The target is a ThiS family protein from Clostridia.

Target sequence: MRVTVTFLGPAASFAGRTAAVLEVAAPATVKEILEVAANECGFRVDPAAWAVLLDGRGVPPEDWDACTVDQDCQLTVLPMLAGG

Starting binder sequence: HNRSLFVGNPELALRFARLYVEVLEKAEREGLSRSELIAEIKRLVRRFVRENGLSKEEAREFFRDSFVGRDYDIFAEAI

This is the structural model for those sequences.
């Protein structure tokens, strides 16, 4: 499946680009997709640093390894607000 | 625990995400306090809701669906 990833702000700096198009075997978890992105772009999978939107819906970090995608999709990676 | 992900409004969510990151980056550059940053975020949320014609209920649903976690509380207070 084709996954388009958009990296915003600091995420783009770590990835070295603002976007990537990934080919990922379906089905895959959000965590697995992020790991493919990390392998191709130098982006680091860090549940404390990033918020992830999947097709415009937020995926909390505790759900990344259980949330499964089986068709072409779009991810957006952006920083979390630090502190609480 | 497996969940199918939902079809959202990726264009609208991406539009807000870009603006939100710009506010975060501006706050870092200008050394805003946390209270100043939160005020800027709330101002952004109110402007975004108005400019995109969202009712109060539509705005709550949009931000709840797209921006789960601690940031949602800030967004919800602005609405």
């Amino acid at each position: 499946m084709r996954v388009t990833v958009t990296f915003l702000g600091p995420a783009a700096s770590f990835a070295g680009r603002t976007a990537a198009v990934l080919e990922v075997a379906a089905p895959a978890t959000v965590k697995e997709i992020l790991e493919v992105a990390a392998n191709e772009c130098g982006f680091r999978v860090d549940p404390a640093a990033w918020a992830v939107l999947l097709d415009g819906r937020g995926v909390p970090p505790e759900d990344w390894d259980a949330c499964t995608v089986d068709q072409d999709c779009q991810l957006t990676v952006l920083p979390m607000l630090a502190g609480g | 625990h497996n969940r199918s992900l939902f079809v959202g409004n990726p264009e609208l969510a991406l539009r807000f995400a870009r603006l939100y990151v710009e506010v975060l980056e501006k706050a870092e550059r200008e050394g805003l306090s946390r209270s100043e940053l939160i005020a800027e975020i709330k101002r952004l949320v109110r402007r975004f809701v108005r400019e995109n014609g969202l009712s109060k209920e539509e705005a709550r649903e949009f931000f709840r669906d797209s921006f789960v976690g601690r940031d949602y509380d800030i967004f919800a207070e602005a609405i």

Structures and binding effects alike are computed, from scoring models of the interface, and nothing here has been measured.

### Mutant 1: Val7→Ser and Glu25→Tyr

Q: Val7 lies in the binder's helix 1 and Glu25 in its helix 2. How does a mutant carrying both substitutions compare with the starting design, the first incumbent?

A: It ranks lower, so the incumbent stays. Val7 only grazes the target's Arg57, and Glu25 makes slight contact with the target's Gly9 and Pro10. With Ser7 and Tyr25, the model no longer places either residue with confidence. Ser is smaller and more polar than Val, and Tyr replaces a charge with a bulky ring; either change could unsettle the fit, but the pair cannot be separated.

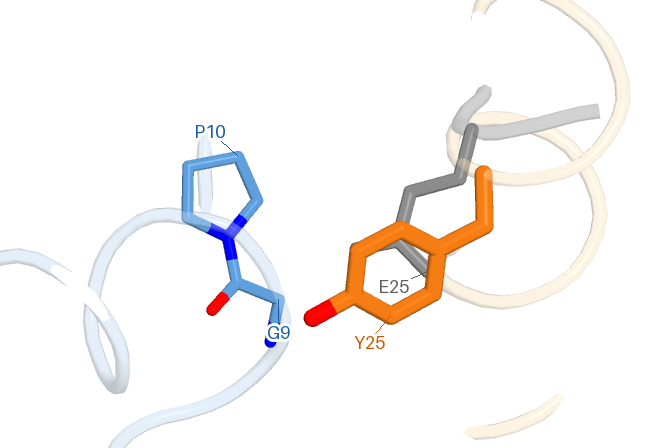
Close-up of Glu25→Tyr with the target's Gly9 and Pro10; the old side chain is gray, the new one orange and the target's residues blue. In every panel, a dashed line is a polar contact in that particular model; the text counts only contacts that most of the models share.

### Mutant 2: Asp71→Trp

Q: Asp71 sits in helix 5 of the binder. What does a large aromatic side chain do there?

A: The substitution is predicted to be harmless, ranking about level with the incumbent, which is kept. Asp71 rests against the target's Leu81. Trp71 spreads further, over Ala51, Leu78, Met80 and Leu81, while the binder's Val68 loses its contact with Gly58. The wider nonpolar contact may be offset by that loss in the neighboring loop.

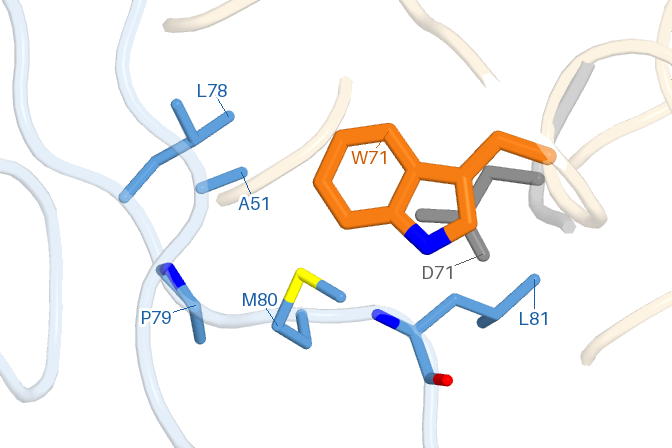
Close-up of Asp71→Trp with the target's Ala51, Leu78, Pro79, Met80 and Leu81.

### Mutant 3: Leu5→Gln and Val7→Ile

Q: Both residues belong to helix 1. How does the mutant fare with a polar side chain at 5 and a slightly larger nonpolar one at 7?

A: Predicted affinity is about the same, and the incumbent remains. Neither Leu5 nor Gln5 has a lasting contact with the target, and Ile7 grazes Arg57 just as Val7 does. With so little contact before or after, a small effect is unsurprising.

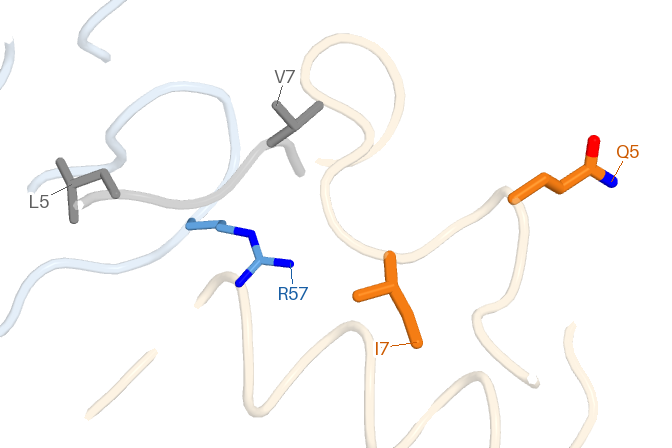
Close-up of Leu5→Gln and Val7→Ile with the target's Arg57, the old binder laid onto the new pose.

### Mutant 4: Leu5→Ile

Q: What if Leu5 in helix 1 becomes Ile, a nonpolar residue of the same size but different shape?

A: Nothing much changes in the ranking, and the incumbent stays in place. Position 5 has no stable target contact with either side chain. The likely reason is simply that this residue sits outside the working interface.

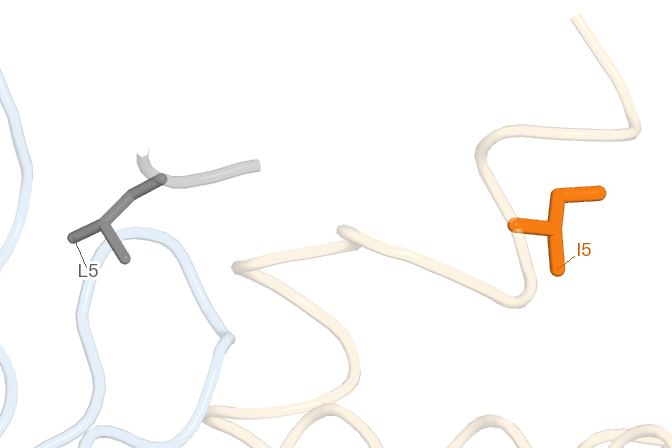
Close-up of Leu5→Ile, the old binder laid onto the new pose, with no target residue close enough to be drawn.

### Mutant 5: Asn9→Asp and Ile41→Val

Q: Asn9 is in helix 2 and Ile41 in helix 3. What follows when the first gains a negative charge and the second loses a little bulk?

A: The pair is predicted to be harmless; the incumbent is retained. Asn9 touches the target's Asp55 and Gly56 lightly, and Ile41 does the same to Leu81. Both contacts disappear, but the side chain of the binder's Asp71 gains a hydrogen bond to the backbone of Leu81. Like charges on Asp9 and the target's Asp55 may discourage contact, with the new hydrogen bond perhaps compensating.

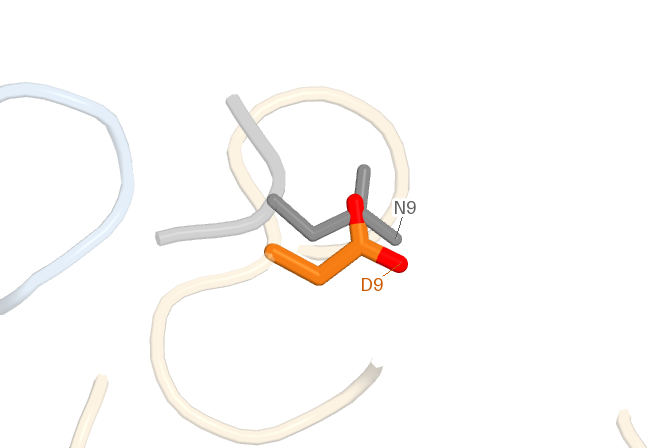
Close-up of Asn9→Asp, with no target residue close enough to be drawn.

### Mutant 6: Ser4→Ala

Q: Ser4 is another helix 1 residue. Does removing its hydroxyl matter?

A: Apparently not: the mutant ranks level with the incumbent, which carries on. Neither Ser4 nor Ala4 keeps a steady contact with the target, so there is little at this position for the substitution to disturb.

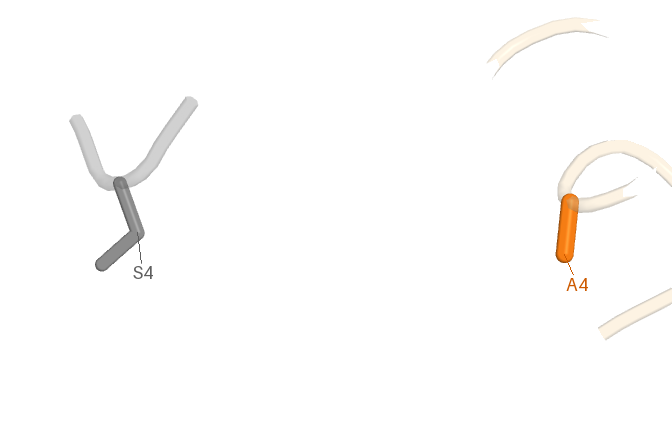
Close-up of Ser4→Ala, the old binder laid onto the new pose, with no target residue close enough to be drawn.

### Mutant 7: Arg3→Pro and Phe6→Glu

Q: Here helix 1 changes twice, losing a positive charge at 3 and exchanging an aromatic ring for a negative charge at 6. Where does the mutant rank?

A: It ranks about where the incumbent does, and the incumbent is unchanged. Position 3 has no steady contact before or after. Phe6 brushes the target's Arg57, whereas Glu6 does not settle against anything, despite its opposite charge. Elsewhere, the binder's Ile41 gains contact with Leu81. The lost contact was slight, which probably explains the small effect.

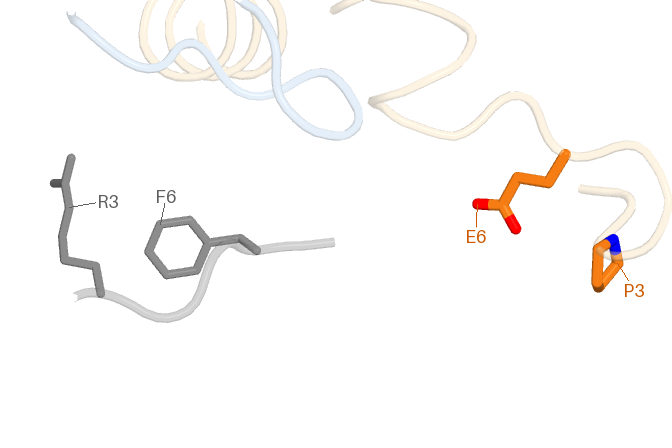
Close-up of Arg3→Pro and Phe6→Glu, the old binder laid onto the new pose, with no target residue close enough to be drawn.

### Mutant 8: Phe6→Glu

Q: What does the helix 1 substitution at position 6 do by itself?

A: Alone, it is predicted to be harmless too, and the incumbent holds its place. The faint touch of Phe6 on Arg57 goes, and in the loop the binder's Val68 no longer rests on Gly58. Neither loss moves the ranking noticeably, which suggests that both contacts contribute little.

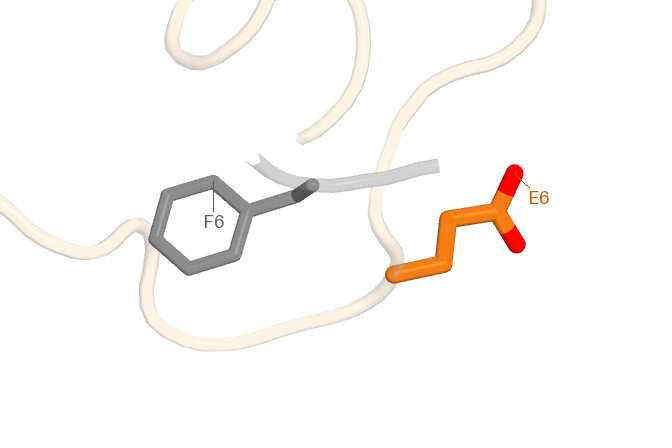
Close-up of Phe6→Glu, the old binder laid onto the new pose, with no target residue close enough to be drawn.

### Mutant 9: Val68→Tyr

Q: Val68 lies in the loop just before helix 5. What happens when this small nonpolar residue becomes a large aromatic one with a hydroxyl?

A: The mutant ranks far higher and becomes the new incumbent. Val68 reaches only the target's Gly58 and Pro60. Tyr68 covers Ala51, Gly58, Val59, Pro60, Pro61 and Met80, and its side chain hydrogen-bonds to the backbone of Val52 and Val59. The binder's Asp71 also gains a hydrogen bond to the backbone of Leu81. A plausible reason is that Tyr combines a broad ring for the nonpolar surface with a polar group for the backbone.

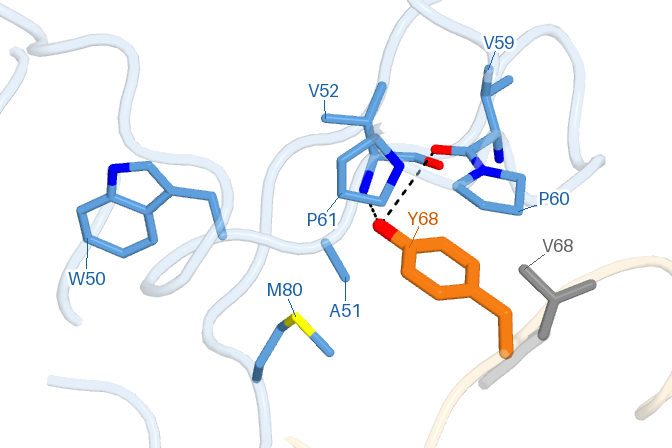
Close-up of Val68→Tyr with the target's Trp50, Ala51, Val52, Val59, Pro60, Pro61 and Met80.

### Mutant 10: Ile74→Glu

Q: Ile74 sits further along helix 5. How does the incumbent respond to a negative charge there?

A: Badly: the substitution is predicted to be strongly harmful, and the incumbent stays. Ile74 touches the target's Leu81 only lightly, and Glu74 loses even that. The larger change is at the binder's Tyr68, which gives up Ala51, Pro61 and its hydrogen bond to the backbone of Val52. Tyr20 gains Leu78, evidently too little to compensate. A charged side chain probably suits this nonpolar neighborhood poorly.

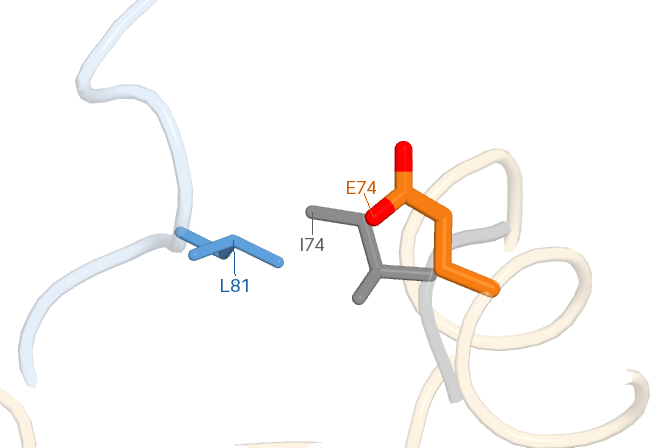
Close-up of Ile74→Glu with the target's Leu81.

### Mutant 11: Tyr20→Phe and Tyr68→Glu

Q: Tyr20 in helix 2 loses its hydroxyl, while Tyr68 in the loop exchanges its ring for a negative charge. What is the combined effect?

A: Predicted affinity is far lower, so the incumbent is kept. Phe20 sits more firmly on the target's Leu81 than Tyr20, which only skims Leu78 and Leu81. At 68, nearly everything goes: Glu68 merely grazes Pro60 and has neither backbone hydrogen bond. The loss of the ring is the likelier cause, though this mutant alone cannot prove it.

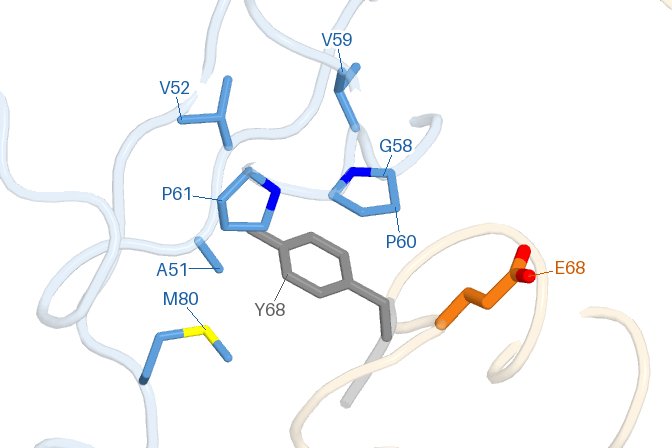
Close-up of Tyr68→Glu with the target's Ala51, Val52, Gly58, Val59, Pro60, Pro61 and Met80.

### Mutant 12: Tyr68→Phe and Arg70→Leu

Q: Suppose position 68 keeps an aromatic ring but loses the hydroxyl, while Arg70 in helix 5 becomes nonpolar. Where does this leave the mutant?

A: It ranks lower, and the incumbent continues. Phe68 touches only Gly58 and Pro60, faintly, without the hydrogen bonds or broad contact of Tyr68. Arg70 skims Leu81, and Leu70 skims Met80 instead. Tyr20 gains contact with Leu78. The missing hydroxyl may leave the ring poorly anchored, but Arg70→Leu could share the blame.

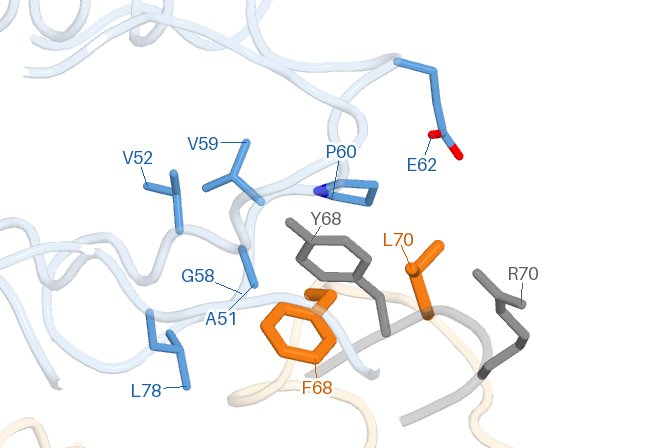
Close-up of Tyr68→Phe and Arg70→Leu with the target's Ala51, Val52, Gly58, Val59, Pro60, Glu62 and Leu78.

### Mutant 13: Asn9→Arg and Pro10→Gln

Q: These neighbors sit at the start of helix 2. What do a long positive side chain and a polar amide do there?

A: Together they are expected to enhance affinity, and the mutant becomes the incumbent. Asn9 has no steady contact, whereas Arg9 lies along the target's Arg57 and its side chain hydrogen-bonds to the backbone of Gly56. Gln10 keeps Pro10's contact with Asp55 and adds a hydrogen bond to Gln74. The binder's Leu14 also gains Thr76. The new polar contacts probably outweigh the like charges of Arg9 and Arg57, but credit cannot be divided between the substitutions.

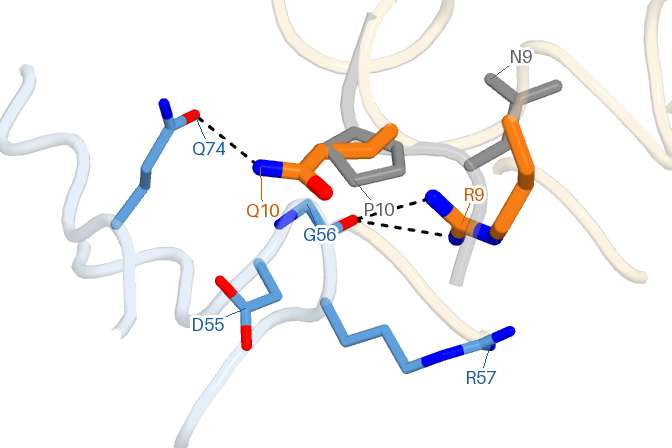
Close-up of Pro10→Gln and Asn9→Arg with the target's Asp55, Gly56, Arg57 and Gln74.

### Mutant 14: Leu24→Trp

Q: Leu24 is in the latter part of helix 2. Does a much larger aromatic side chain serve better or worse?

A: Worse, by prediction: the mutant ranks lower and the incumbent stands. Trp24 still rests on the target's Pro79, as Leu24 does. Around it, Tyr20 gains Leu78 and Pro79, with a side-chain hydrogen bond to the backbone of Pro79. Against that, Val21 loses Leu78, and Ser66 loses its side-chain hydrogen bond to the backbone of Gly56. The bulk of Trp may disturb neighboring contacts.

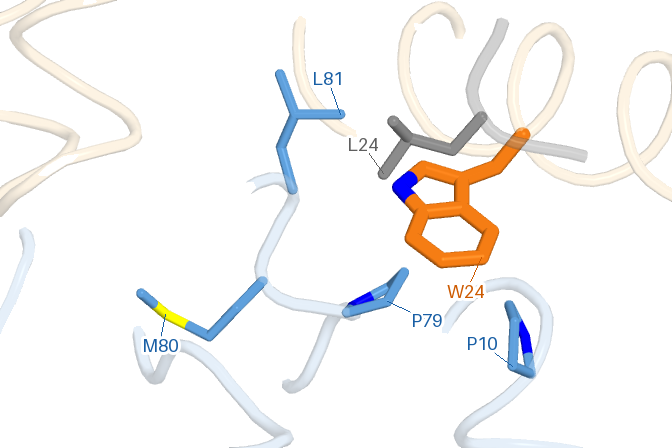
Close-up of Leu24→Trp with the target's Pro10, Pro79, Met80 and Leu81.

### Mutant 15: Leu24→Trp and Ile74→Val

Q: What if Trp24 is paired with a slightly smaller nonpolar residue at 74 in helix 5?

A: The pair ranks about level with the incumbent, which is not replaced. Trp24 now covers Pro79, Met80 and Leu81, and Val74 rests on Leu81 more firmly than Ile74. Tyr20 gains Leu78, Val21 gains Gly9 and Ile41 gains Leu81. In exchange, Gln10 loses its hydrogen bond to Gln74, Leu37 loses Leu81, and Ser66 again loses Gly56. Gains and losses seem to balance; Val74 may help, but it is not tested alone.

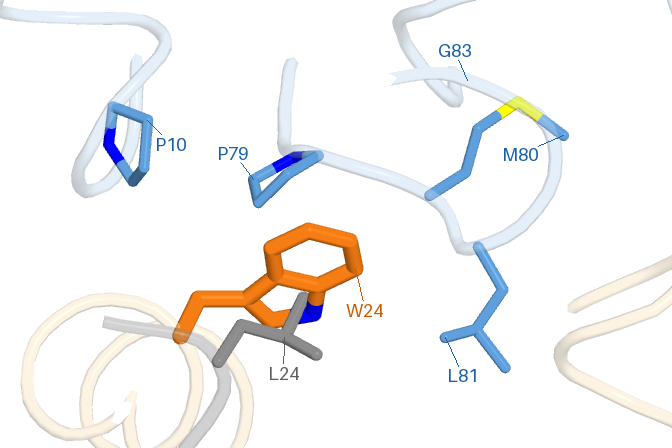
Close-up of Leu24→Trp with the target's Pro10, Pro79, Met80, Leu81 and Gly83.

### Mutant 16: Val21→Ser and Arg70→Leu

Q: Val21 in helix 2 becomes small and polar, while Arg70 in helix 5 becomes nonpolar. What is the outcome?

A: The mutant ranks far lower, leaving the incumbent in place. Val21 contacts Leu8, Leu78 and Pro79; Ser21 keeps only Leu8. Leu70 gains Ala51 and Met80, and Phe67 gains Leu53. Yet Arg9 and Gln10 lose their hydrogen bonds to Gly56 and Gln74, and Asp65 loses its backbone-to-backbone hydrogen bond with Gly58. Ser is probably too small and polar for this nonpolar patch, though the two substitutions remain entangled.

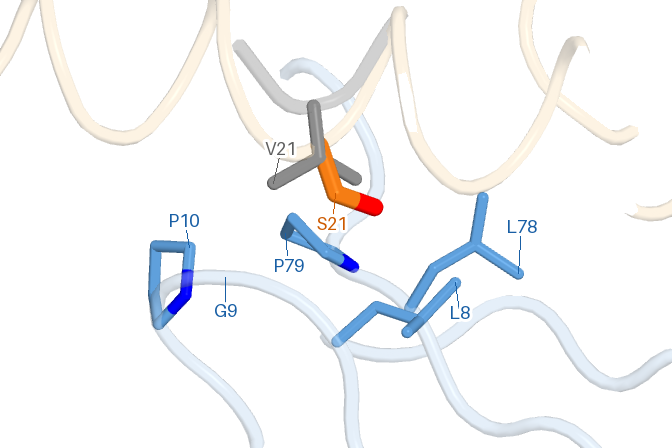
Close-up of Val21→Ser with the target's Leu8, Gly9, Pro10, Leu78 and Pro79.

### Mutant 17: Leu24→Gly and Asp71→Asn

Q: Helix 2 loses a side chain at 24, and helix 5 exchanges an acid for a neutral amide at 71. How does this mutant rank?

A: It ranks higher and takes over as the incumbent. Gly24 gives up Leu24's contact with Pro79. Asn71 hydrogen-bonds through its side chain to the backbone of both Pro79 and Leu81, where Asp71 reaches only Leu81, and it also touches Met80. Tyr20 gains Leu78, Phe67 gains Leu53 and Ile74 gains Leu81, while Val21 loses Leu78 and Leu37 loses Leu81. Asn's neutral, polar amide may suit the backbone here, but the pair shares the credit.

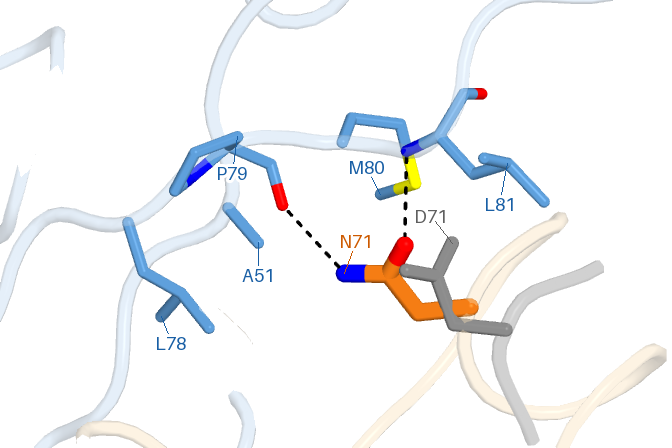
Close-up of Asp71→Asn with the target's Ala51, Leu78, Pro79, Met80 and Leu81.

### Mutant 18: Asn71→Met

Q: What becomes of the incumbent when Asn71 gives way to a flexible, nonpolar side chain?

A: The substitution is expected to reduce affinity greatly, and the incumbent remains. Both side-chain hydrogen bonds to the backbone of Pro79 and Leu81 vanish, as does the contact with Met80; Met71 rests on Ala51 instead. Arg70 and Ile74 lose Leu81, while Tyr20 gains it and Leu37 gains Ala82. Met cannot replace the amide's hydrogen bonds, which is a likely reason for the drop.

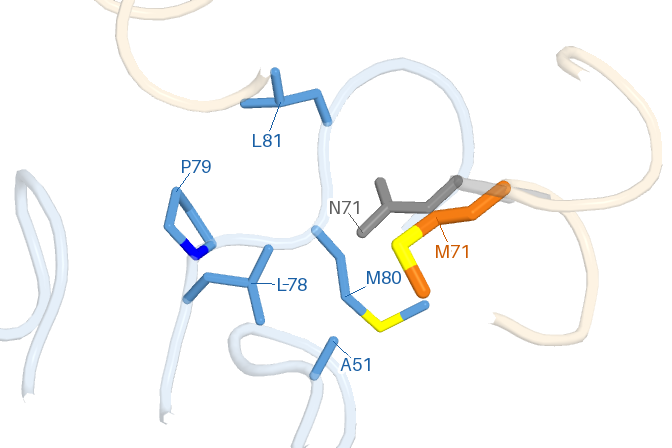
Close-up of Asn71→Met with the target's Ala51, Leu78, Pro79, Met80 and Leu81.

### Mutant 19: Tyr68→Glu

Q: What does the acid at loop position 68 do without any other substitution?

A: It ranks far lower, so the incumbent is kept. Glu68 retains only Pro60 from Tyr68's broad contact and loses the hydrogen bond to the backbone of Val52. Asn71 also loses Pro79 and Met80, and Arg70 loses Leu81, despite gains by Gln10 at Gly56 and Tyr20 at Leu81. A charged, non-aromatic side chain is probably a poor match for this largely nonpolar surface.

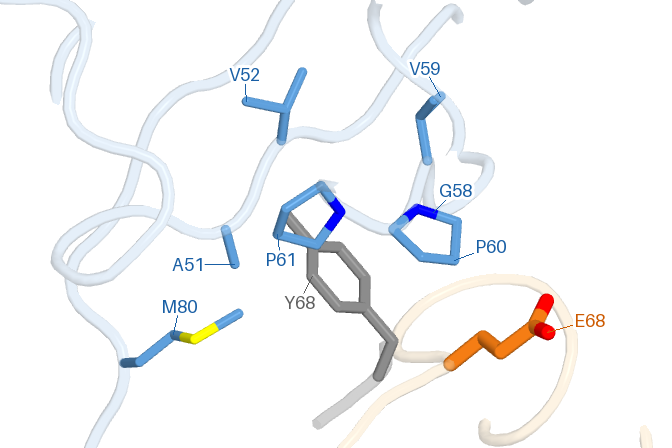
Close-up of Tyr68→Glu with the target's Ala51, Val52, Gly58, Val59, Pro60, Pro61 and Met80.

### The overall best

Q: Which design finishes as the overall best?

A: The incumbent with Arg9, Gln10, Gly24, Tyr68 and Asn71, which ranks far higher than the starting design.

Final binder sequence: HNRSLFVGRQELALRFARLYVEVGEKAEREGLSRSELIAEIKRLVRRFVRENGLSKEEAREFFRDSFYGRNYDIFAEAI

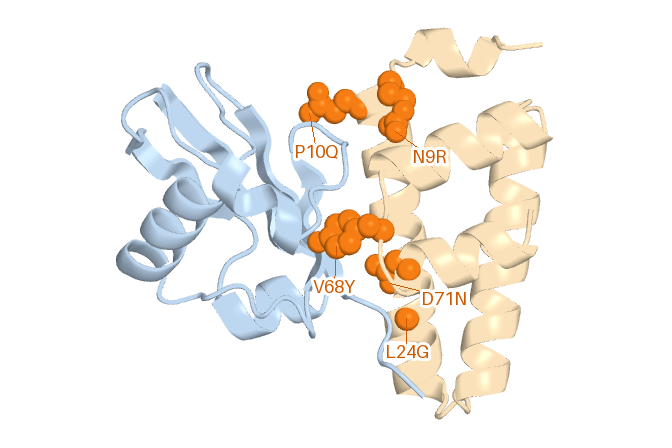
The whole final complex, with the target pale blue, the binder pale orange and the side chains that differ from the start shown as orange spheres.

### What this target wants from a binder

Q: Which positions carry the interface, and what should each hold?

A: The predictions most clearly favor Tyr at 68, where a broad ring and a hydroxyl meet Ala51, the Gly58 to Pro61 stretch, Met80 and the backbone of Val52. Val is far weaker there and Glu fails even alone; Phe also ranks lower, though only tested alongside Arg70→Leu. At 71, a polar side chain that hydrogen-bonds to the backbone of Pro79 and Leu81 is favored. Asn serves well and Met does not, while Trp matches Asp only in the starting background.

Position 74 should stay nonpolar, facing Leu81, and a negative charge there is best avoided. Val21 also appears to suit its nonpolar patch, although Ser was tried only together with Arg70→Leu. Arg9 and Gln10 are favored as a pair beside Asp55, Arg57 and Gln74. At 24, Trp alone is unfavorable; Gly is acceptable alongside Asn71, its own effect unknown.

Q: What else is worth keeping, and where is there freedom?

A: In the final model, Asp65 pairs its charge with Arg57, Ser66 hydrogen-bonds to Gly56 and Gly58, and Arg34 hydrogen-bonds to the backbone of Ala82. None of these was varied, so keeping them is a cautious choice rather than a tested rule. Helix 1 appears tolerant at positions 3 to 6, and changes there are expected to matter little.